Interviewer: A phenylalanine on one of the target's helices meets both helices of our starting design, a 70-residue minibinder. The target is an RNA pseudouridine synthase from Spirochaetota.

Its sequence is: MKINYQLIFENDDFLVVNKMPGVLIIPDRFDPEIMTLQEMIEEKTGKPVFVVHRIDKNTSGLTVFAKNKKSHASLNKLFMEKDIQKTYLALVKGYFAHEHFEASYPLRELKSGKTIVDLKDGKEAVTSFSLLEKFRDYSLVQAEPKTGKMHQIRVHLSFMGTPILCDDLYGFKKPLLLSSLKKKNFKLQDEEEEKPLIARTALHAYKIAFHWKGKKDFSFEAPLPKDFKAVLTQLSKYNKEIF

The binder starts as: MMEIDDVDVDALTPEEQEKFLEMLIEHGEVVTEQGKKGGLTKEQYIAALKFSAVQVYEIILDDRAKAEEQ

A model of the two together, with the target as the first chain:
Amino acid sequence: MKINYQLIFENDDFLVVNKMPGVLIIPDRFDPEIMTLQEMIEEKTGKPVFVVHRIDKNTSGLTVFAKNKKSHASLNKLFMEKDIQKTYLALVKGYFAHEHFEASYPLRELKSGKTIVDLKDGKEAVTSFSLLEKFRDYSLVQAEPKTGKMHQIRVHLSFMGTPILCDDLYGFKKPLLLSSLKKKNFKLQDEEEEKPLIARTALHAYKIAFHWKGKKDFSFEAPLPKDFKAVLTQLSKYNKEIF
Amino acid sequence: MMEIDDVDVDALTPEEQEKFLEMLIEHGEVVTEQGKKGGLTKEQYIAALKFSAVQVYEIILDDRAKAEEQ
């Protein structure tokens, strides 16, 4: 059985899940029969849920759904007014020299489905970055988007010269192999392929926090997926920073 | 996915070439200032400039497609 999501929290108004990578939130235009996260939740619960925000297919982590129309309207307002604090973790290729950096590069969506920096005609897009850990050839960064443009974190990091590891649109899609971290003559047996540590955009929606309608503050955290944790463990062993 | 080798400046009209150059300079200045402040390696800086050039080319193609639809 593949696990497509993990329930983190549920009340009468909303639910919060930890989405696995490779799961769509809304239907794909070219293959609408691919089951979405919304449909998976509705099938399991027997009740409708409402989309209030999205993360990319290959991004893992926190996703919030409204459970009724009133909560749907309230949550949409929170997301539109930027009253939700969101924290992502990203593994980037290369040296990230800033302890803190605010990227304010306007973004434009293309008909192709890609997003690009357009300094003249792009729409405002702001992401705060913080360095969490240095490795020799990689960095772990925290991203706090202040706006919600499509692919925003991914494009901002690539424009900064530090693309997210395994990003198929804005970086190098090449999967990360343990043998490439060891950088020795690594002989595989004939007809066996080394299984990658990670083969998808190394981006995780780690935390969400917001104030709910005068009731109380909510804060949620999604545990790192196995592939993300495996990469961090192996980088600590074989890709330590050298002074 | 478009890469730097797919950028064909000679296939652009003279007006599009002028726009490409203007935007390439503007984006390149931002990338250069980041590189100075952020301590990018030469390899990272070159990669960022290539990424920016591809993005400028895609803007021009997208603008062309929009104009042709009108």
């Amino acid at each position: 059985m593949k696990i497509n999501y993990q329930l983190i929290f549920e009340n009468d108004d909303f639910l919060v899940v930890n989405k696995m990578p490779g799961v769509l939130i809304i239907p794909d235009r070219f293959d609408p029969e691919i089951m979405t996260l919304q449909e998976m939740i509705e099938e399991k619960t027997g009740k409708p849920v409402f989309v209030v925000h999205r993360i990319d297919k290959n991004t893992s982590g926190l996703t919030v759904f409204a459970k009724n129309k009133k909560s749907h309207a309230s949550l949409n307002k929170l997301f539109m007014e930027k009253d939700i604090q969101k924290t992502y973790l990203a593994l980037v290729k290369g040296y990230f020299a800033h302890e803190h950096f605010e990227a304010s590069y306007p973004l434009r969506e293309l008909k192709s489905g890609k997003t690009i920096v357009d300094l003249k005609d792009g729409k405002e897009a702001v992401t705060s970055f913080s360095l969490l850990e240095k490795f020799r050839d990689y960095s772990l960064v925290q991203a706090e988007p202040k706006t919600g443009k499509m692919h925003q974190i991914r494009v901002h990091l690539s424009f900064m010269g530090t693309p997210i590891l395994c990003d198929d649109l804005y970086g190098f899609k090449k999967p990360l192999l343990l043998s490439s971290l060891k950088k020795k003559n690594f002989k595989l047996q004939d007809e066996e392929e080394e299984k990658p540590l990670i083969a998808r955009t190394a981006l995780h929606a780690y935390k969400i926090a917001f104030h709910w309608k005068g009731k109380k503050d909510f804060s949620f955290e999604a545990p790192l997926p196995k592939d993300f944790k495996a990469v961090l463990t192996q980088l600590s062993k074989y890709n330590k920073e050298i002074f | 996915m478009m890469e730097i080798d797919d950028v064909d400046v000679d296939a652009l009209t003279p007006e599009e070439q002028e726009k490409f150059l203007e935007m390439l300079i503007e984006h390149g200045e931002v990338v250069t200032e980041q590189g100075k402040k952020g301590g990018l390696t030469k390899e990272q800086y070159i990669a960022a400039l290539k990424f920016s050039a591809v993005q400028v080319y895609e803007i021009i193609l997208d603008d062309r497609a929009k104009a042709e639809e009108q």

How do they fit together?

Designer: These structures are models, and every verdict on binding is predicted from them, not measured. That phenylalanine is target F159. The binder's first helix lies against it and target Y105 and L119. The second runs past it toward the target's positively charged R108, K111 and K114. We compare each variant with the template, the best design so far.

Interviewer: Does the binder hold on as well with A48G?

Designer: No, it is predicted to hold less well, so alanine stays. In the second helix, A48 grazes target F159 and G161, while glycine makes no lasting contact. Glycine's flexibility may also weaken the helix.

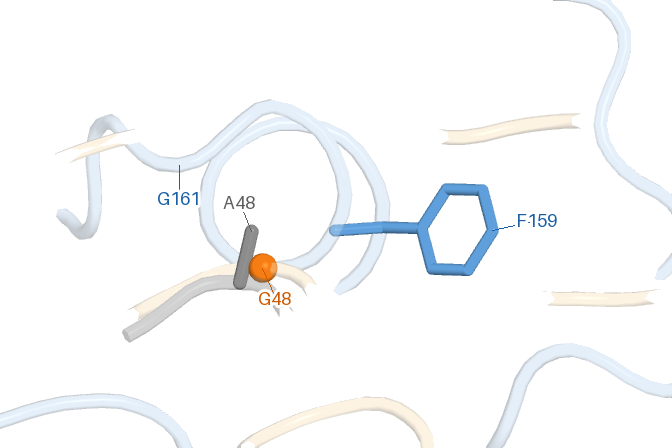
A48G near target F159 and G161, with the old side chain gray, the new residue orange and target residues blue. These views use one predicted model apiece and draw its polar contacts as dashes; some don't hold up in repeat predictions, and the text doesn't count them.

Interviewer: Tighter or looser after I59R/D62Y?

Designer: Far looser in the prediction, so neither is kept. Binder I59 rests on target I116 and D118, and binder D62 forms a salt bridge with target R108 while touching L110. The variant cannot be placed reliably, and either mutation could be responsible.

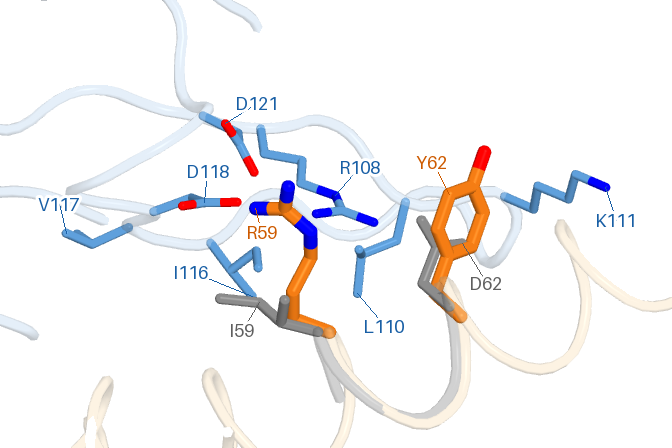
I59R/D62Y overlaid on the template's pose, near target R108, L110, I116 and D118.

Interviewer: Any binding penalty from F51L/D63S?

Designer: Yes, a large predicted one, and both are dropped. Binder F51 sits against target S158, F159 and Y170, while binder D63 pairs with target R108. A ring and a charge disappear together, and there is no dependable structure to suggest which matters more.

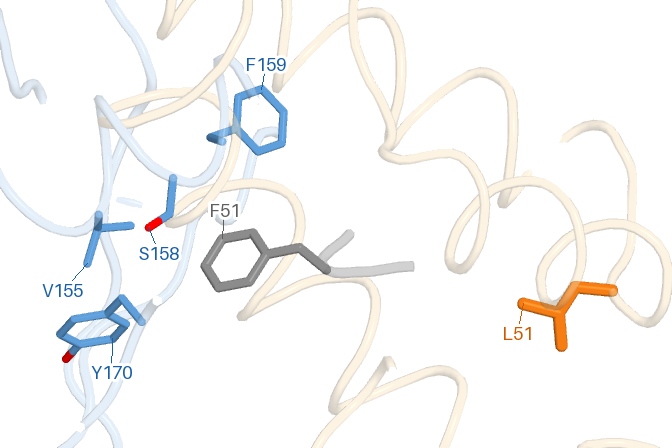
F51L overlaid on the template's pose, near target V155, S158, F159 and Y170.

Interviewer: Is I59V an improvement or a regression?

Designer: Neither; predicted binding is on par, and isoleucine stays. The shorter valine still reaches target I116 but misses D118. Binder E58 also loses touch with target L110, while binder Q55 gains a hydrogen bond to the backbone of target T115, perhaps compensating.

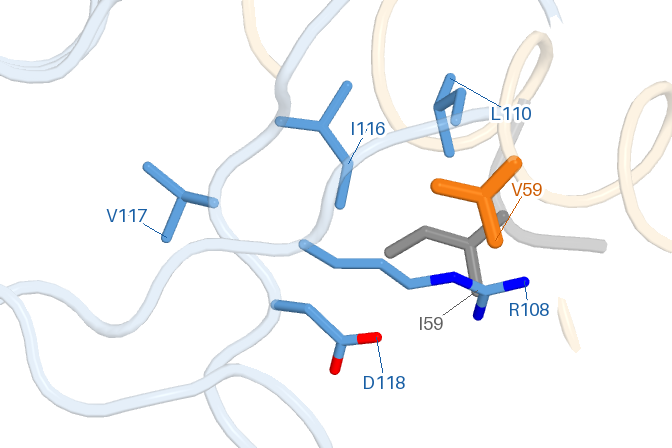
I59V beside target I116, V117 and D118.

Interviewer: Does the D62E variant hold on as well as before?

Designer: Yes, and it is predicted to hold better, becoming the template. Aspartate's salt bridge to target R108 goes, but glutamate keeps target L110, touches K111 and hydrogen-bonds to its backbone. The extra reach may help, though contacts shift elsewhere too, with binder F51 now meeting target V155.

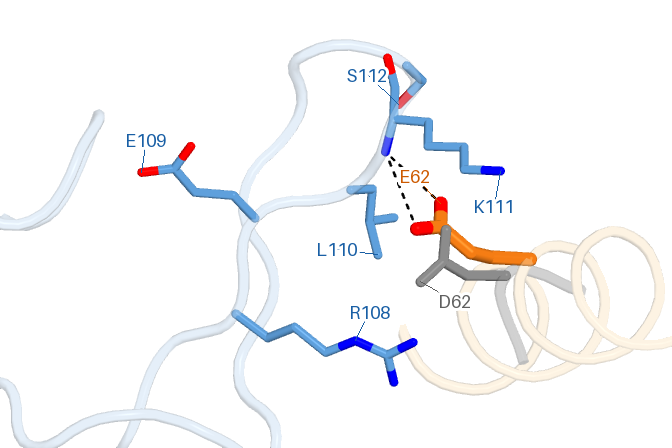
D62E beside target R108, L110 and K111.

Interviewer: Is binding tighter or looser with F51I?

Designer: Much looser, the model says, so phenylalanine stays. Its ring spans target V155, S158, F159 and Y170, whereas isoleucine retains only S158. Being hydrophobic seems insufficient here: a shorter, branched side chain probably cannot cover the same surface.

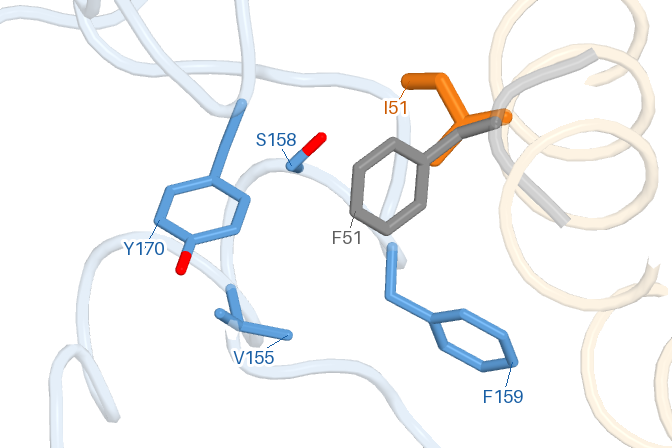
F51I among target V155, S158, F159 and Y170.

Interviewer: Does G38F/E58D carry a penalty?

Designer: None; it's a predicted bonus, and both enter the template. In the first helix, G38 only skims target A97 and H98, but phenylalanine settles against target F96, F101 and M160. Binder D58 keeps glutamate's salt bridge to target K114 while losing the packing against it. The new hydrophobic contact is a plausible cause, but the pair doesn't isolate it.

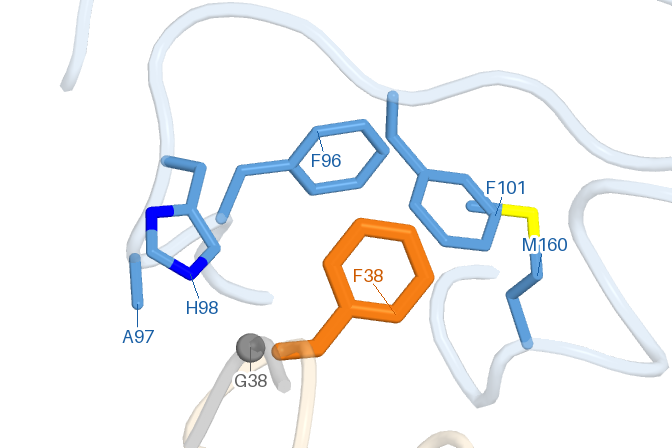
G38F beside target F96, F101 and M160.

Interviewer: Is H27Y a step forward or back for binding?

Designer: A predicted step forward, and it joins the template. Histidine, in the first helix, touches target V117, L119 and F159 and hydrogen-bonds to the V117 backbone. Tyrosine preserves all that and adds a bond to the L119 backbone. Its longer reach may explain the gain, which comes despite binder E26 losing a salt bridge to target K120.

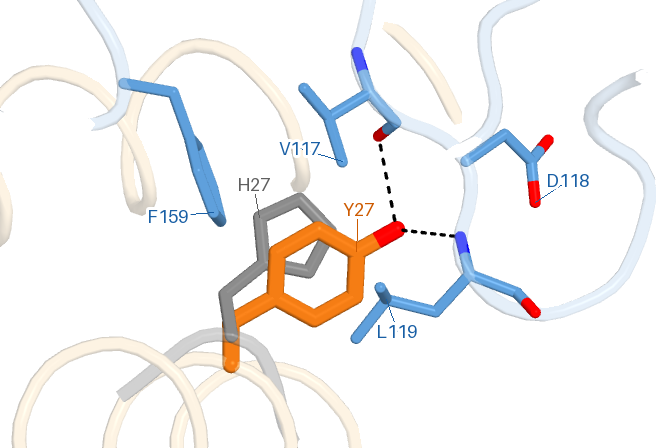
H27Y beside target V117, L119 and F159.

Interviewer: Does the grip stay as good with M2I/Q34L?

Designer: No, the predicted grip is far weaker, and the template stands. Binder M2, in a loop, hardly meets the target. Binder Q34 hydrogen-bonds to target Y105 and the F159 backbone and leans on M160. That makes Q34L the likelier culprit, though the variant's placement is uncertain.

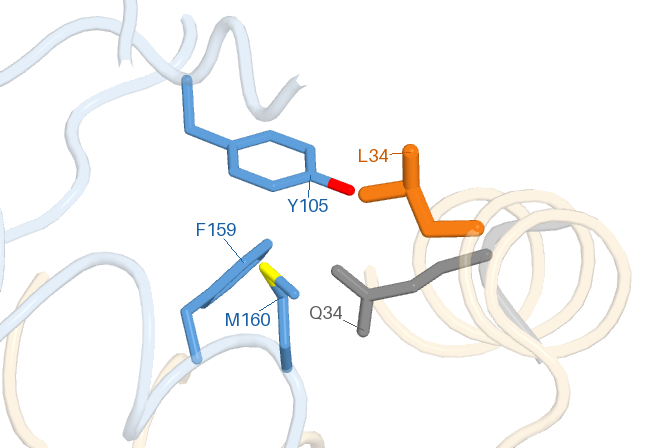
Q34L from the paired variant, overlaid on the template's pose near target Y105, F159 and M160.

Interviewer: And Q34L alone, tighter or looser?

Designer: Far looser by prediction, so glutamine stays. This mutation is damaging enough without M2I. Again no trustworthy arrangement emerges, but leucine's side chain cannot make glutamine's hydrogen bonds, which probably accounts for the loss.

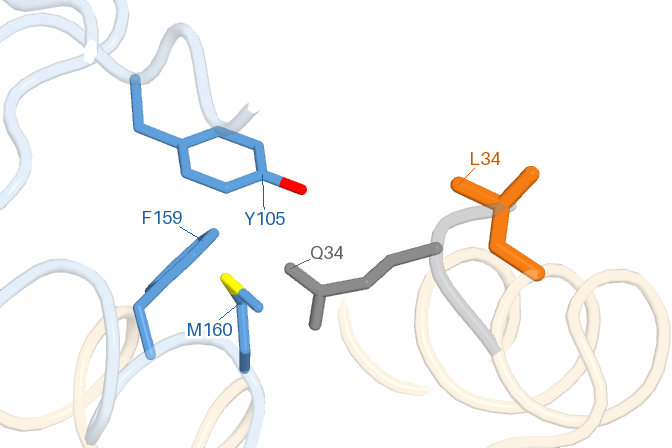
Q34L overlaid on the template's pose, near target Y105, F159 and M160.

Interviewer: Any cost to binding from K19Q/E62D?

Designer: None predicted, and no bonus either, so the template is unchanged. Neither residue at binder position 19 makes a persistent contact. Aspartate at 62 gives up target K111, regains the R108 salt bridge and keeps L110. Either acid seems workable here, so glutamate's earlier advantage may depend on the surrounding sequence.

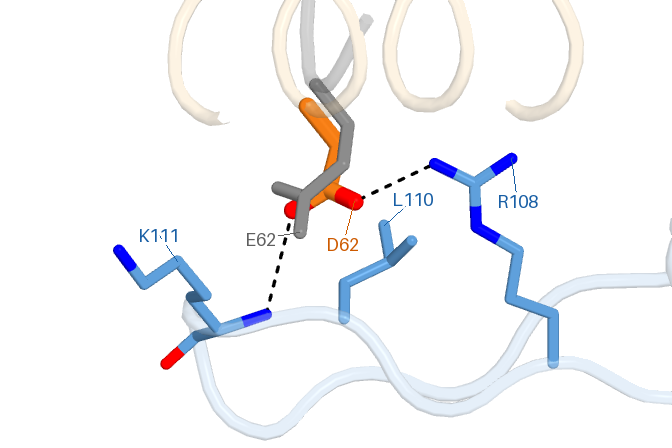
E62D beside target R108, L110 and K111.

Interviewer: Improvement or regression with E62Y?

Designer: A large predicted regression, and glutamate stays. It touches target L110 and K111 and bonds to the latter's backbone, while the tyrosine variant has no reliable fit. A bulky, neutral ring may suit this positively charged stretch poorly, consistent with I59R/D62Y.

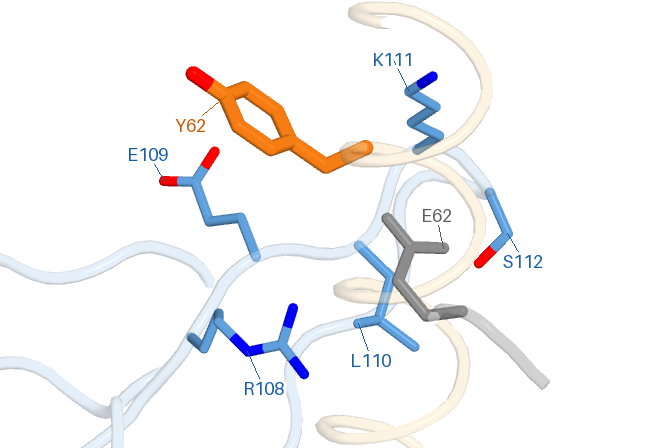
E62Y overlaid on the template's pose, near target R108, L110 and K111.

Interviewer: Does the K37E variant hold the target as well?

Designer: No, its computed hold is weaker, so lysine stays. Either residue at this first-helix position uses its backbone to hydrogen-bond to target H98, and in the variant binder F38 does so too. The contacts don't explain the decline.

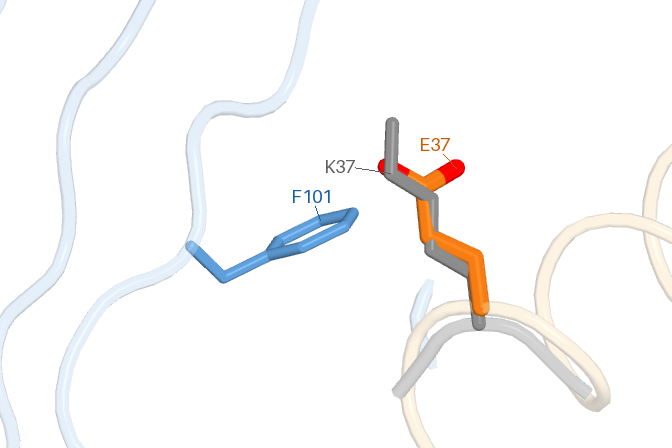
K37E with target F101.

Interviewer: Does M1Q tighten or loosen binding?

Designer: Neither, really, in the model, and methionine stays. Both side chains lie against target F172 from the binder's opening loop, suggesting that this contact doesn't specifically need methionine.

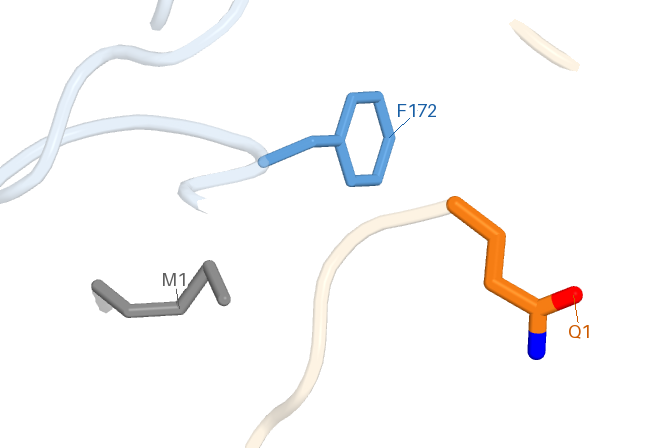
M1Q beside target F172, with the old binder overlaid on the new pose.

Interviewer: Is there a penalty for E3F/F38Y?

Designer: Yes, a heavy one is predicted, and neither is kept. Binder E3 is a loop residue with no stable contact, while binder F38 now rests on target F101. The added hydroxyl might be awkward against that hydrophobic surface, but the variant's position is unresolved and E3F could contribute.

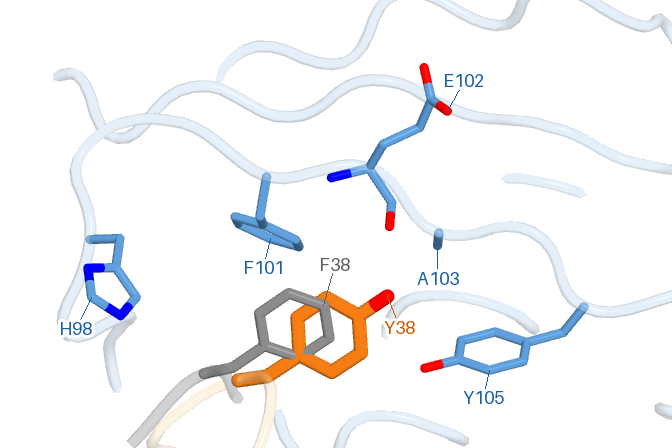
F38Y overlaid on the template's pose, near target H98, F101 and Y105.

Interviewer: For binding, is F51S an improvement or a regression?

Designer: A large regression in the prediction, so phenylalanine remains. Serine merely brushes target S158 and F159 and misses V155 and Y170. Binder Q44 also loses its packing against target G161 and T162. As with isoleucine, the ring's breadth appears to be what is missing.

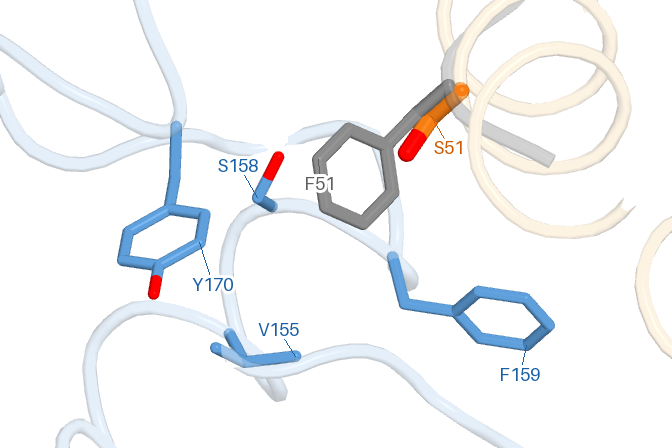
F51S among target V155, S158, F159 and Y170.

Interviewer: Does the binder hold on as well with Y27E/D58E?

Designer: No, it is expected to hold far less well, and both are dropped. The variant yields no dependable structure. Both acids at binder position 58 form the salt bridge to target K114 in earlier designs, so suspicion falls on losing binder Y27's packing and hydrogen bonds, though this pair can't prove it.

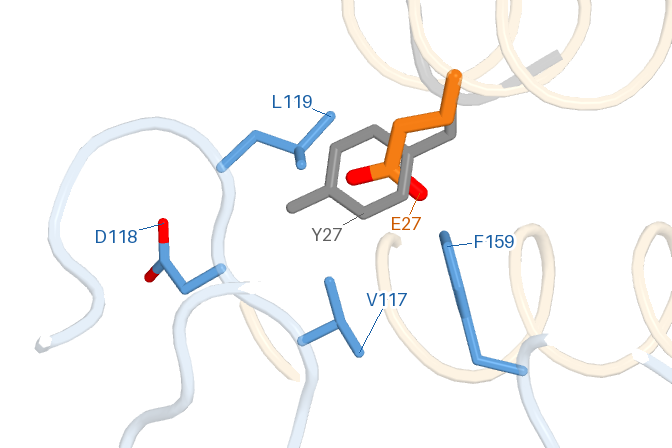
Y27E overlaid on the template's pose, near target V117, L119 and F159.

Interviewer: Tighter or looser after Y27D?

Designer: Far looser, by prediction, and tyrosine stays. The variant's placement is unclear, but aspartate lacks the ring that covers target V117, L119 and F159. It would also bring a negative charge near those hydrophobic residues and target D118, a likely problem for glutamate too.

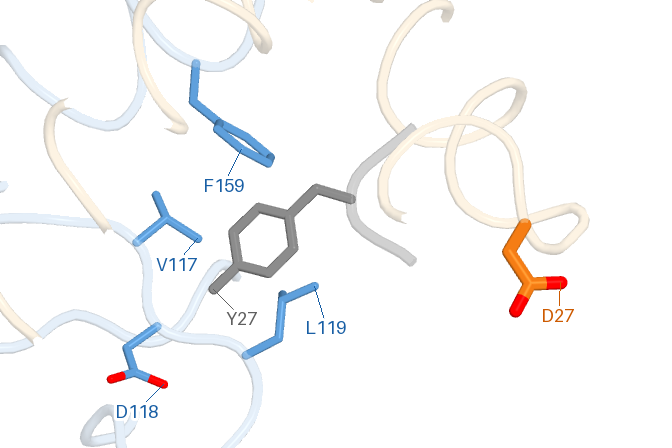
Y27D overlaid on the template's pose, near target V117, D118, L119 and F159.

Interviewer: Which design comes out best overall?

Designer: The one carrying H27Y/G38F/E58D/D62E. It is predicted to bind far better than the start, and its interface is modelled with confidence.

Its sequence is: MMEIDDVDVDALTPEEQEKFLEMLIEYGEVVTEQGKKFGLTKEQYIAALKFSAVQVYDIILEDRAKAEEQ

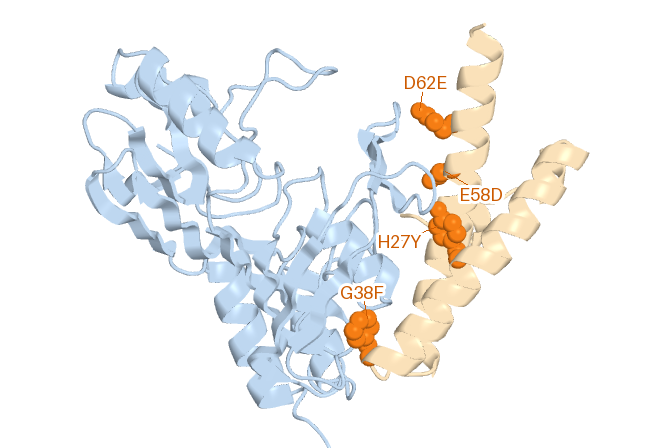
The whole final complex, with the target pale blue, the binder pale orange and the H27Y/G38F/E58D/D62E side chains as orange spheres.

Interviewer: So what does this target want from a binder?

Designer: The predictions favor aromatic rings around target F159. Phenylalanine at binder position 51 covers it along with target V155, S158 and Y170. Tyrosine at binder position 27 combines packing with hydrogen bonds to the target backbone at V117 and L119. Glutamine at 34 supplies a polar link to target Y105 and the F159 backbone. Phenylalanine at 38 extends the interface to target F101, although its benefit is seen only together with E58D.

Along the target's positive stretch, they favor acids at binder positions 58 and 62, facing target K114 and K111 or R108, with less certainty about side-chain length. Binder position 59 accepts isoleucine or valine, and position 1 methionine or glutamine.

They argue against shrinking the binder's ring at 51, putting an acid at 27, trading the amide at 34 for leucine, or placing tyrosine at 62. Glycine at 48 and glutamate at 37 carry smaller but clear predicted costs.